# Side-chain replacements in a nanobody against a DUF503 protein

The target is a DUF503 domain-containing protein from Desulfuromonadales.

Target sequence: MVVGVLRLDIRLYDTQSLKQKRSQVNKITARLRSRYPVSVAEVGCQDLLQRAVIGLSMTAGSESQLESVFHKVESEIESCGFAELLDTDVEFLHYGEDFS

Starting nanobody, numbered sequentially rather than by an antibody scheme: QVQLQESGGGTVQPGGSLKLSCSAAPEIFNRRSVGGWFRQAPGQEREFVAGIRLLFGTTYYADSVKGRFTISRDNAMNAVYLQMNSVKAEDTAVYYCAAWQRSGSLRIEEDYGYWGQGTQVTVSS

All structures and binding outcomes here are computed, and none is measured.

## p.Val34Ala

The binder's Val34, in CDR1, makes no lasting contact with the target. With alanine there, the binder is predicted to fall far short of the baseline, the best design so far, which is now the starting sequence. No reliable bound arrangement emerges. Contacts do not explain this, though valine may support the binding loops from within.

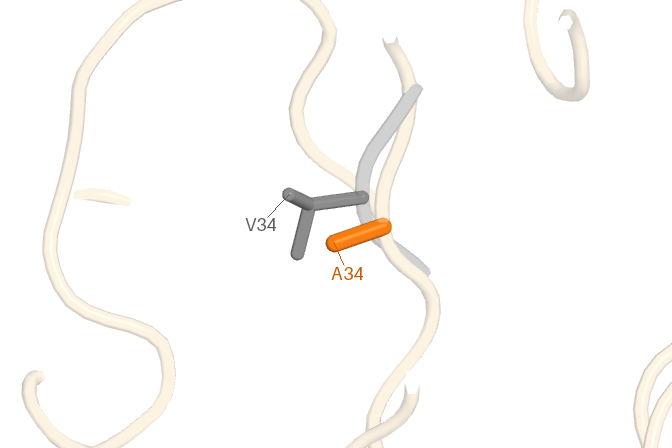
The p.Val34Ala site has no target residue near enough to draw; close-ups show old side chains in gray, new ones in orange and target residues in blue. These views use one predicted model apiece and draw its polar contacts as dashes; a bond that most other predictions lack is treated as absent in the text.

## p.Glu109Ala

Glu109, in the binder's CDR3, has no persistent target partner. Following its replacement by alanine, predicted binding is about as strong as before. Alanine also stays clear of the target, suggesting that the carboxylate contributes little. The baseline is unchanged.

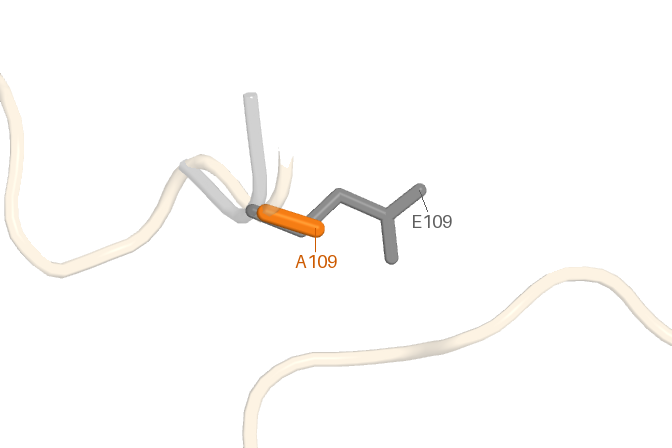
The p.Glu109Ala site is shown, with no target residue close enough to draw.

## p.Arg32Leu

The binder's Arg32, in CDR1, forms salt bridges with target Asp87 and Asp89 and rests against the latter. With leucine, the modelled interface is plausibly far less stable, and its geometry is uncertain. Leucine cannot pair with acids, but arginine may also help shape its own loop. The replacement is dropped.

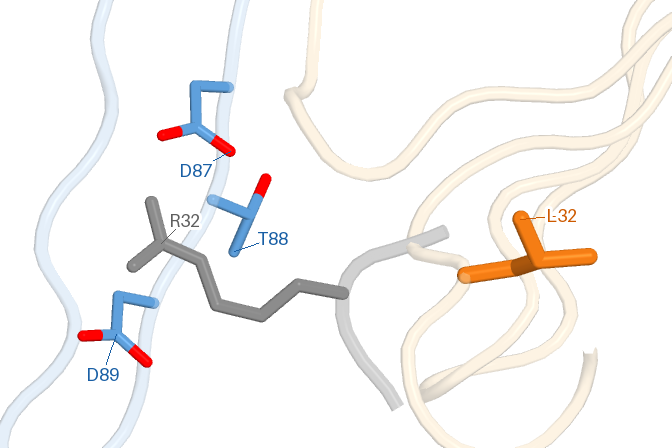
The p.Arg32Leu variant is overlaid on the baseline pose beside target Asp87, Thr88 and Asp89.

## p.Arg53Phe

Arg53, in the binder's CDR2, lies against target Leu85 and hydrogen-bonds to its backbone. The phenylalanine variant is predicted to underperform the baseline severely and finds no convincing placement. Its ring cannot donate a hydrogen bond, a likely part of the cost. Arginine stays.

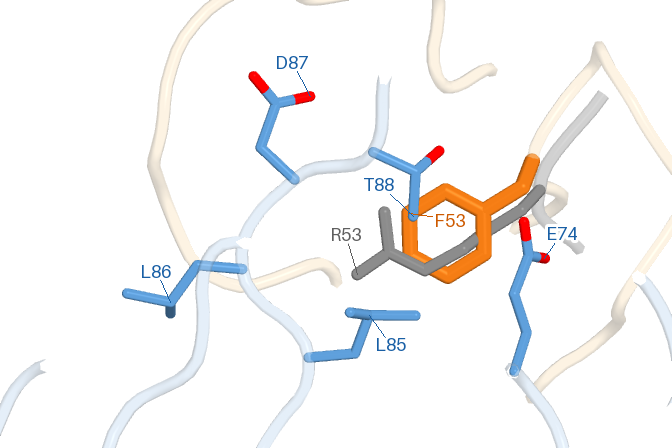
The p.Arg53Phe site is shown with target Glu74 and Leu85 through Thr88.

## p.Ser105Leu

The binder's Ser105, in CDR3, hydrogen-bonds to Glu84 on a target strand. Following replacement by leucine, the binder is expected to bind much more weakly, with no well-defined complex. Greasy bulk probably suits this acidic neighbor less than a small hydroxyl group does. Serine stays.

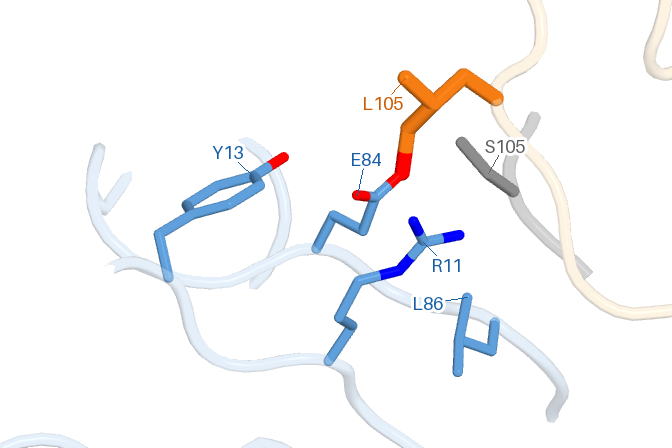
The p.Ser105Leu site is shown with target Arg11, Tyr13, Glu84 and Leu86.

## p.Arg53Lys

Lysine keeps the positive charge of binder Arg53, which bonds to the backbone of target Leu85. The computed interface is plausibly far less stable, and no trustworthy pose results. Charge alone appears insufficient: the reach and flat array of donors of arginine's guanidinium group may be needed. The baseline stands.

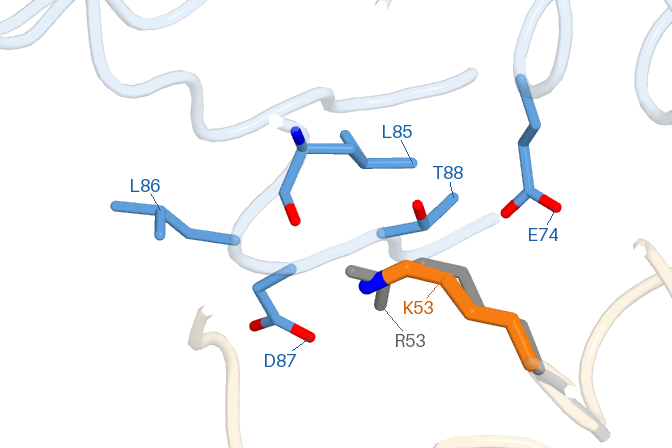
The p.Arg53Lys variant is overlaid on the baseline pose near target Glu74 and Leu85 through Thr88.

## p.Leu55His

The binder's Leu55, in CDR2, nestles against target strand residues Thr88 and Val90. With histidine, the binder is predicted to trail the baseline by a wide margin and does not dock convincingly. A flat, polar ring probably fits this patch less well than a branched hydrocarbon. Leucine is retained.

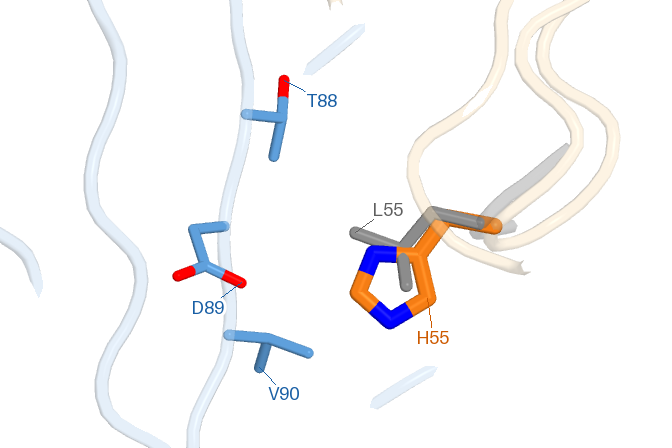
The p.Leu55His variant is overlaid on the baseline pose beside target Thr88, Asp89 and Val90.

## p.Ser103Arg + p.Glu109Ala + p.Gly113Asp

All three positions are in the binder's CDR3. Ser103 touches target Asp87, while Glu109 and Gly113 have no steady partners. Following these replacements, the binder is predicted to bind more strongly, and all three enter the baseline.

Arg103 forms a salt bridge with target Asp9 and lies along Leu86 and Asp87, although it also approaches the like-charged Arg51. Ala109 and Asp113 make no lasting target contact. The salt bridge is a tempting explanation, especially as p.Glu109Ala alone is about neutral, but no variant separates the effects of Arg103 and Asp113.

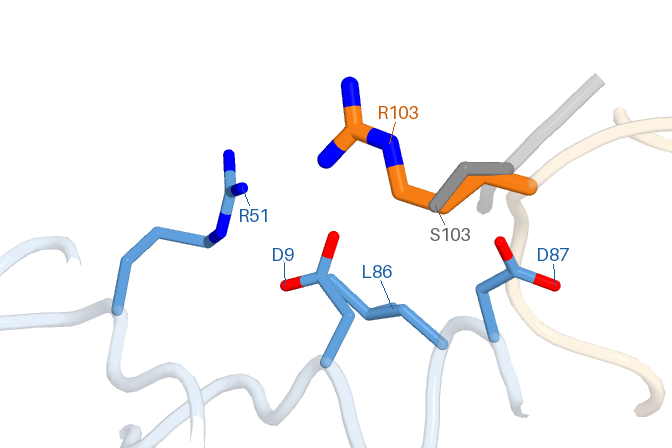
The p.Ser103Arg replacement is shown with target Asp9, Arg51, Leu86 and Asp87.

## p.Trp100Phe

Trp100, in the binder's CDR3, only grazes target Leu86. With phenylalanine, the modelled interface is plausibly more stable. Phe100 has no steady target contact, but binder Arg103 now rests against target Arg51. The benefit may be indirect, with the smaller ring letting the loop settle. Phe100 joins the baseline.

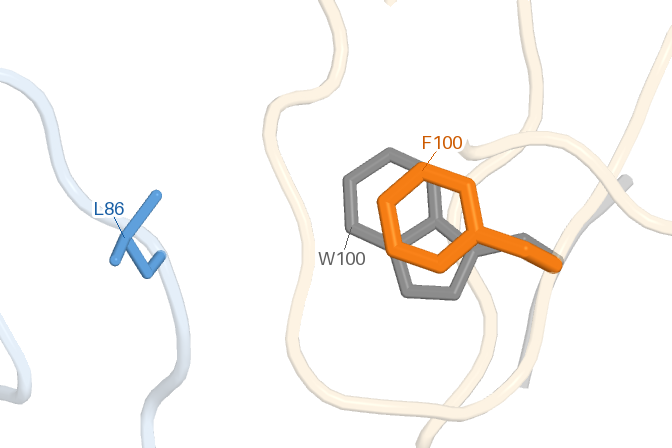
The p.Trp100Phe site is shown with target Leu86.

## p.Tyr60Trp

The binder's Tyr60, in CDR2, leans on Glu78 of the target helix. The tryptophan variant is predicted to outperform the baseline and takes its place. Trp60 covers target Glu74, Glu78 and Leu85 and hydrogen-bonds to Glu78, while binder Arg53 loses its packing against Leu85. The broader indole probably helps by bridging helix and strand while offering an NH to the acid.

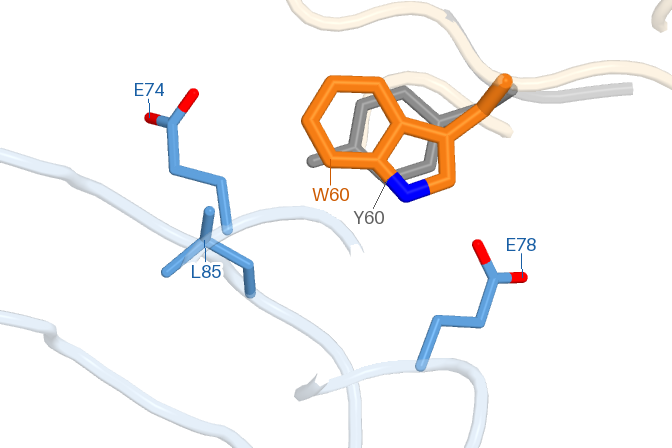
The p.Tyr60Trp site is shown with target Glu74, Glu78 and Leu85.

## p.Arg53Tyr

Binder Arg53 now hydrogen-bonds to the backbone of both Leu85 and Leu86 in the target. Following replacement by tyrosine, predicted binding is much weaker, and the binder's position is unresolved. A hydroxyl on a rigid ring seemingly cannot reproduce arginine's bonding geometry. The baseline keeps arginine.

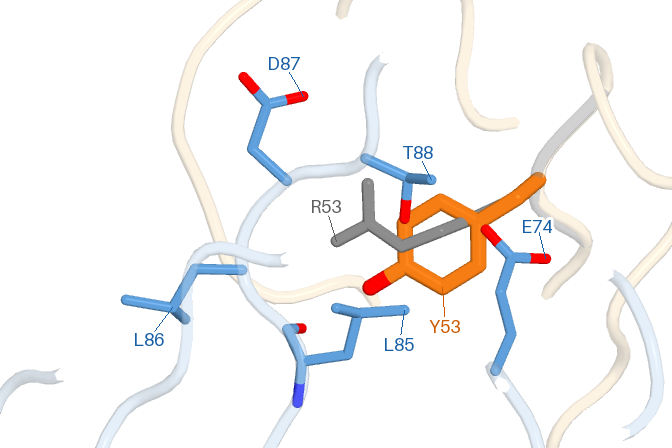
The p.Arg53Tyr variant is overlaid on the baseline pose near target Glu74 and Leu85 through Thr88.

## p.Leu106Lys

Leu106, in the binder's CDR3, just brushes target Glu84. With lysine, the computed interface is plausibly far less stable, so the replacement is discarded.

Lys106 forms a salt bridge with target Glu78, and the backbone of binder Phe56 gains a hydrogen bond to target His71. However, binder Thr58 loses its packing on target Ser75, and binder Trp60 comes away from target Glu74 and Leu85. The new polar contacts apparently do not repay the disturbed packing.

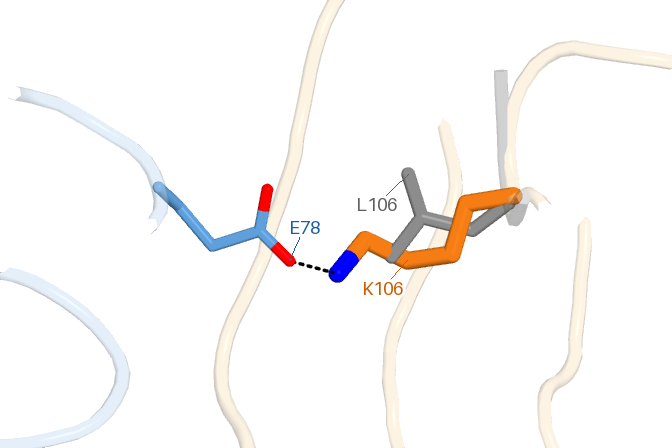
The p.Leu106Lys site is shown with target Glu78.

## p.Gly104Asp

The binder's Gly104, in CDR3, makes a main-chain hydrogen bond with the backbone of target Leu86. The aspartate variant is predicted to do far worse than the baseline and has no dependable pose. So close an approach may leave no room for a side chain, and nearby target acids could add repulsion. Glycine stays.

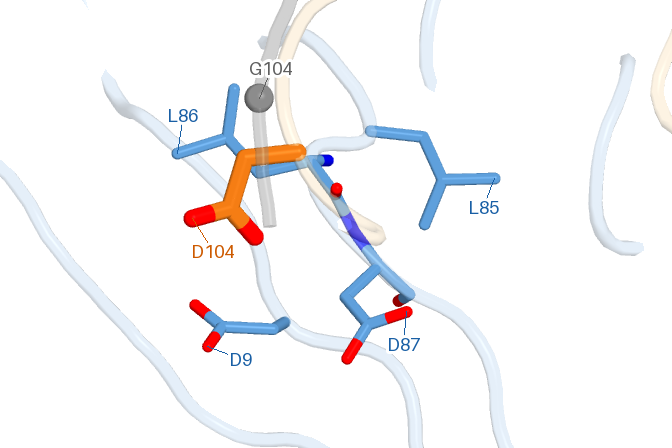
The p.Gly104Asp variant is overlaid on the baseline pose near target Asp9, Leu85, Leu86 and Asp87.

## p.Gly104Phe

Phenylalanine puts an uncharged ring at binder Gly104, the backbone partner of target Leu86. Following this replacement, binding is expected to be much weaker, and the complex is poorly defined. With acidic and aromatic side chains both costly, glycine's small size or backbone freedom is the likelier requirement. The baseline holds.

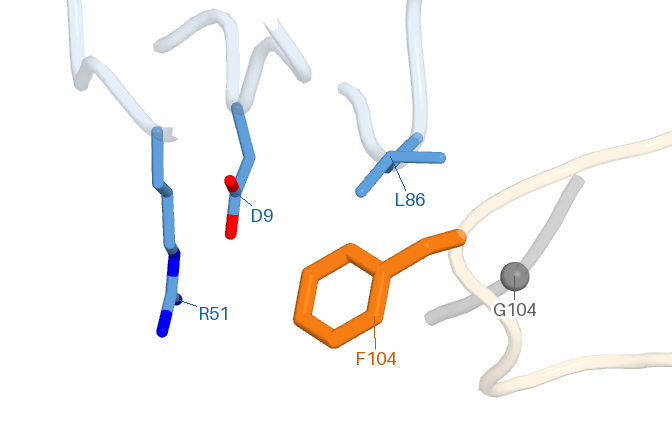
The p.Gly104Phe site is shown with target Asp9, Arg51 and Leu86.

## p.Leu55Phe

Binder Leu55 still sits against target Thr88 and Val90. With phenylalanine, the modelled interface is plausibly less stable. The ring keeps Val90 and reaches target Phe92 but gives up Thr88, and binder Trp60 loses contact with target Glu74. Shape appears to matter as well as hydrophobicity, and leucine remains.

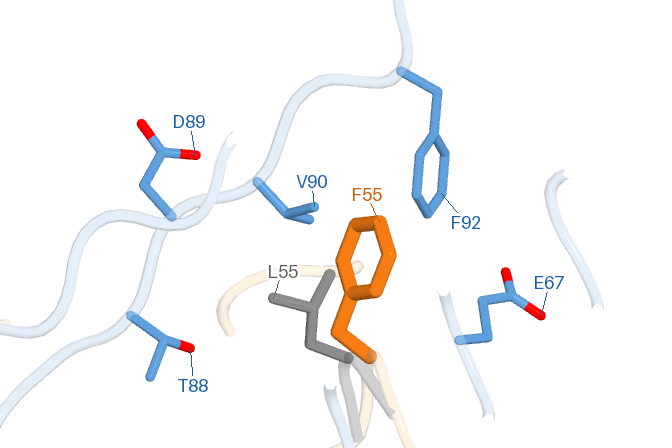
The p.Leu55Phe site is shown with target Glu67, Thr88, Asp89, Val90 and Phe92.

## p.Arg32Tyr

In the current baseline, binder Arg32 no longer has a steady target contact. The tyrosine variant is predicted to underperform heavily, with no credible docking arrangement, and is set aside. Lost salt bridges cannot explain this result. Arginine may instead support CDR1 or attract the acidic target from a distance, either of which would also fit the leucine result.

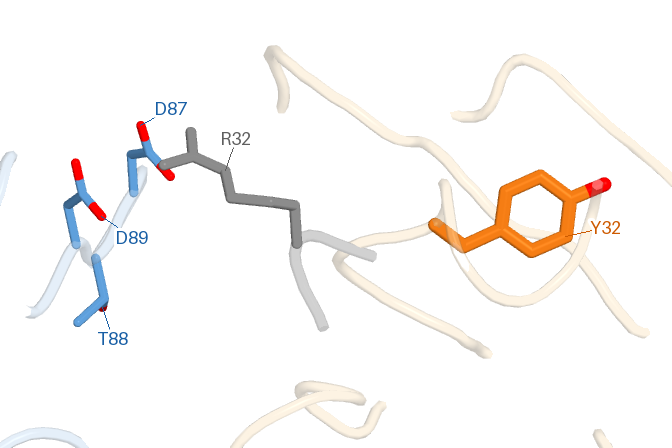
The p.Arg32Tyr variant is overlaid on the baseline pose beside target Asp87, Thr88 and Asp89.

## p.Arg53Asn

Asparagine offers an amide in place of binder Arg53, which bonds to the backbone of target Leu85 and Leu86. Following this replacement, predicted binding is far weaker, and no clear pose forms. The amide can donate hydrogen bonds but is probably too short to deliver them here. Arginine is kept.

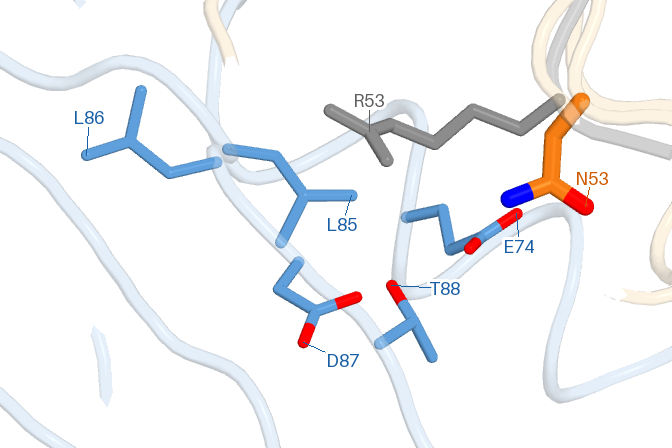
The p.Arg53Asn variant is overlaid on the baseline pose near target Glu74 and Leu85 through Thr88.

## p.Phe56Tyr

The binder's Phe56, in CDR2, sits between the target's strand residues Leu6 and Val90 and helix residues Glu67, Phe70, His71 and Glu74. With tyrosine, the computed interface is plausibly far less stable, and the placement becomes unreliable. The added hydroxyl may crowd this pocket or be buried without a partner. Phenylalanine stays.

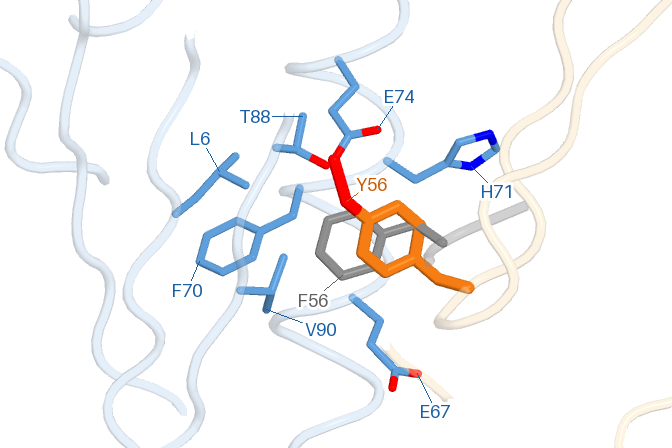
The p.Phe56Tyr site is shown with target Leu6, Glu67, Phe70, His71, Glu74, Thr88 and Val90.

## p.Leu55Asn

Asparagine is a polar residue of similar size to binder Leu55, which contacts target Thr88 and Val90. The variant is predicted to underperform the baseline and is not kept. Asn55 hydrogen-bonds to target Glu74 and Thr88, but leucine's packing disappears. Binder Arg53 also loses its bond to target Leu85, and binder Trp60 its contact with Glu74. The new bonds probably cannot make up for a snug nonpolar fit.

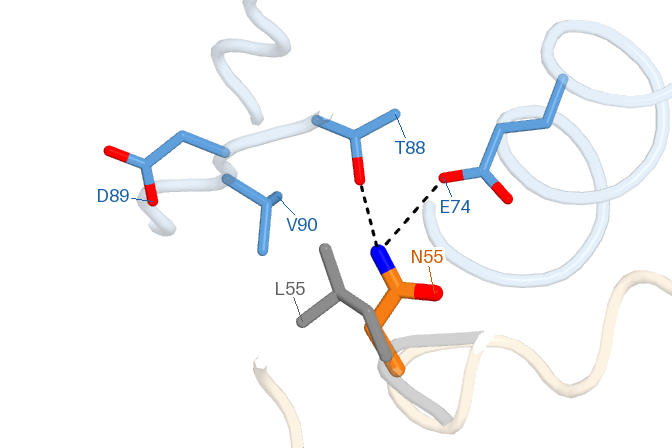
The p.Leu55Asn site is shown with target Glu74, Thr88, Asp89 and Val90.

## The resulting design

The best design carries p.Tyr60Trp + p.Trp100Phe + p.Ser103Arg + p.Glu109Ala + p.Gly113Asp. It is predicted to bind far better than the starting nanobody, with a confidently modelled interface.

Final sequence: QVQLQESGGGTVQPGGSLKLSCSAAPEIFNRRSVGGWFRQAPGQEREFVAGIRLLFGTTWYADSVKGRFTISRDNAMNAVYLQMNSVKAEDTAVYYCAAFQRRGSLRIAEDYDYWGQGTQVTVSS

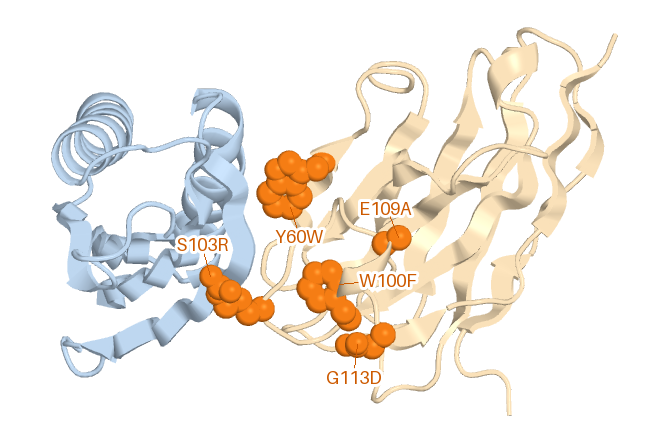
The final complex shows the target in pale blue and the binder in pale orange, with side chains that differ from the start as orange spheres.

## What the predictions favor for this target

The predictions favor a binder that spans the target's helix and neighboring strands. In CDR2, they favor an unsubstituted phenyl ring at 56 for the pocket around target Phe70, a branched aliphatic leucine at 55, and tryptophan at 60 to link target Glu78 and Leu85. Binder Arg53 bonds to the strand's backbone, and no substitute tried matches it.

In CDR3, they favor glycine at 104 for backbone pairing with target Leu86 and a small hydrogen-bonding serine at 105 for target Glu84. Phenylalanine is preferred to tryptophan at 100. Binder Arg103 pairs with target Asp9, though its benefit is seen only in combination. Binder Thr58 and Arg107 engage target Glu74 and Glu78 respectively, but neither is varied.

The predictions argue against side chains at binder position 104, polar or aromatic groups at 55, a hydroxyl on the ring at 56, and new polar bonds gained at the expense of packing, as with Lys106. They also favor keeping binder Arg32 and Val34, since a residue without steady target contacts can still matter greatly.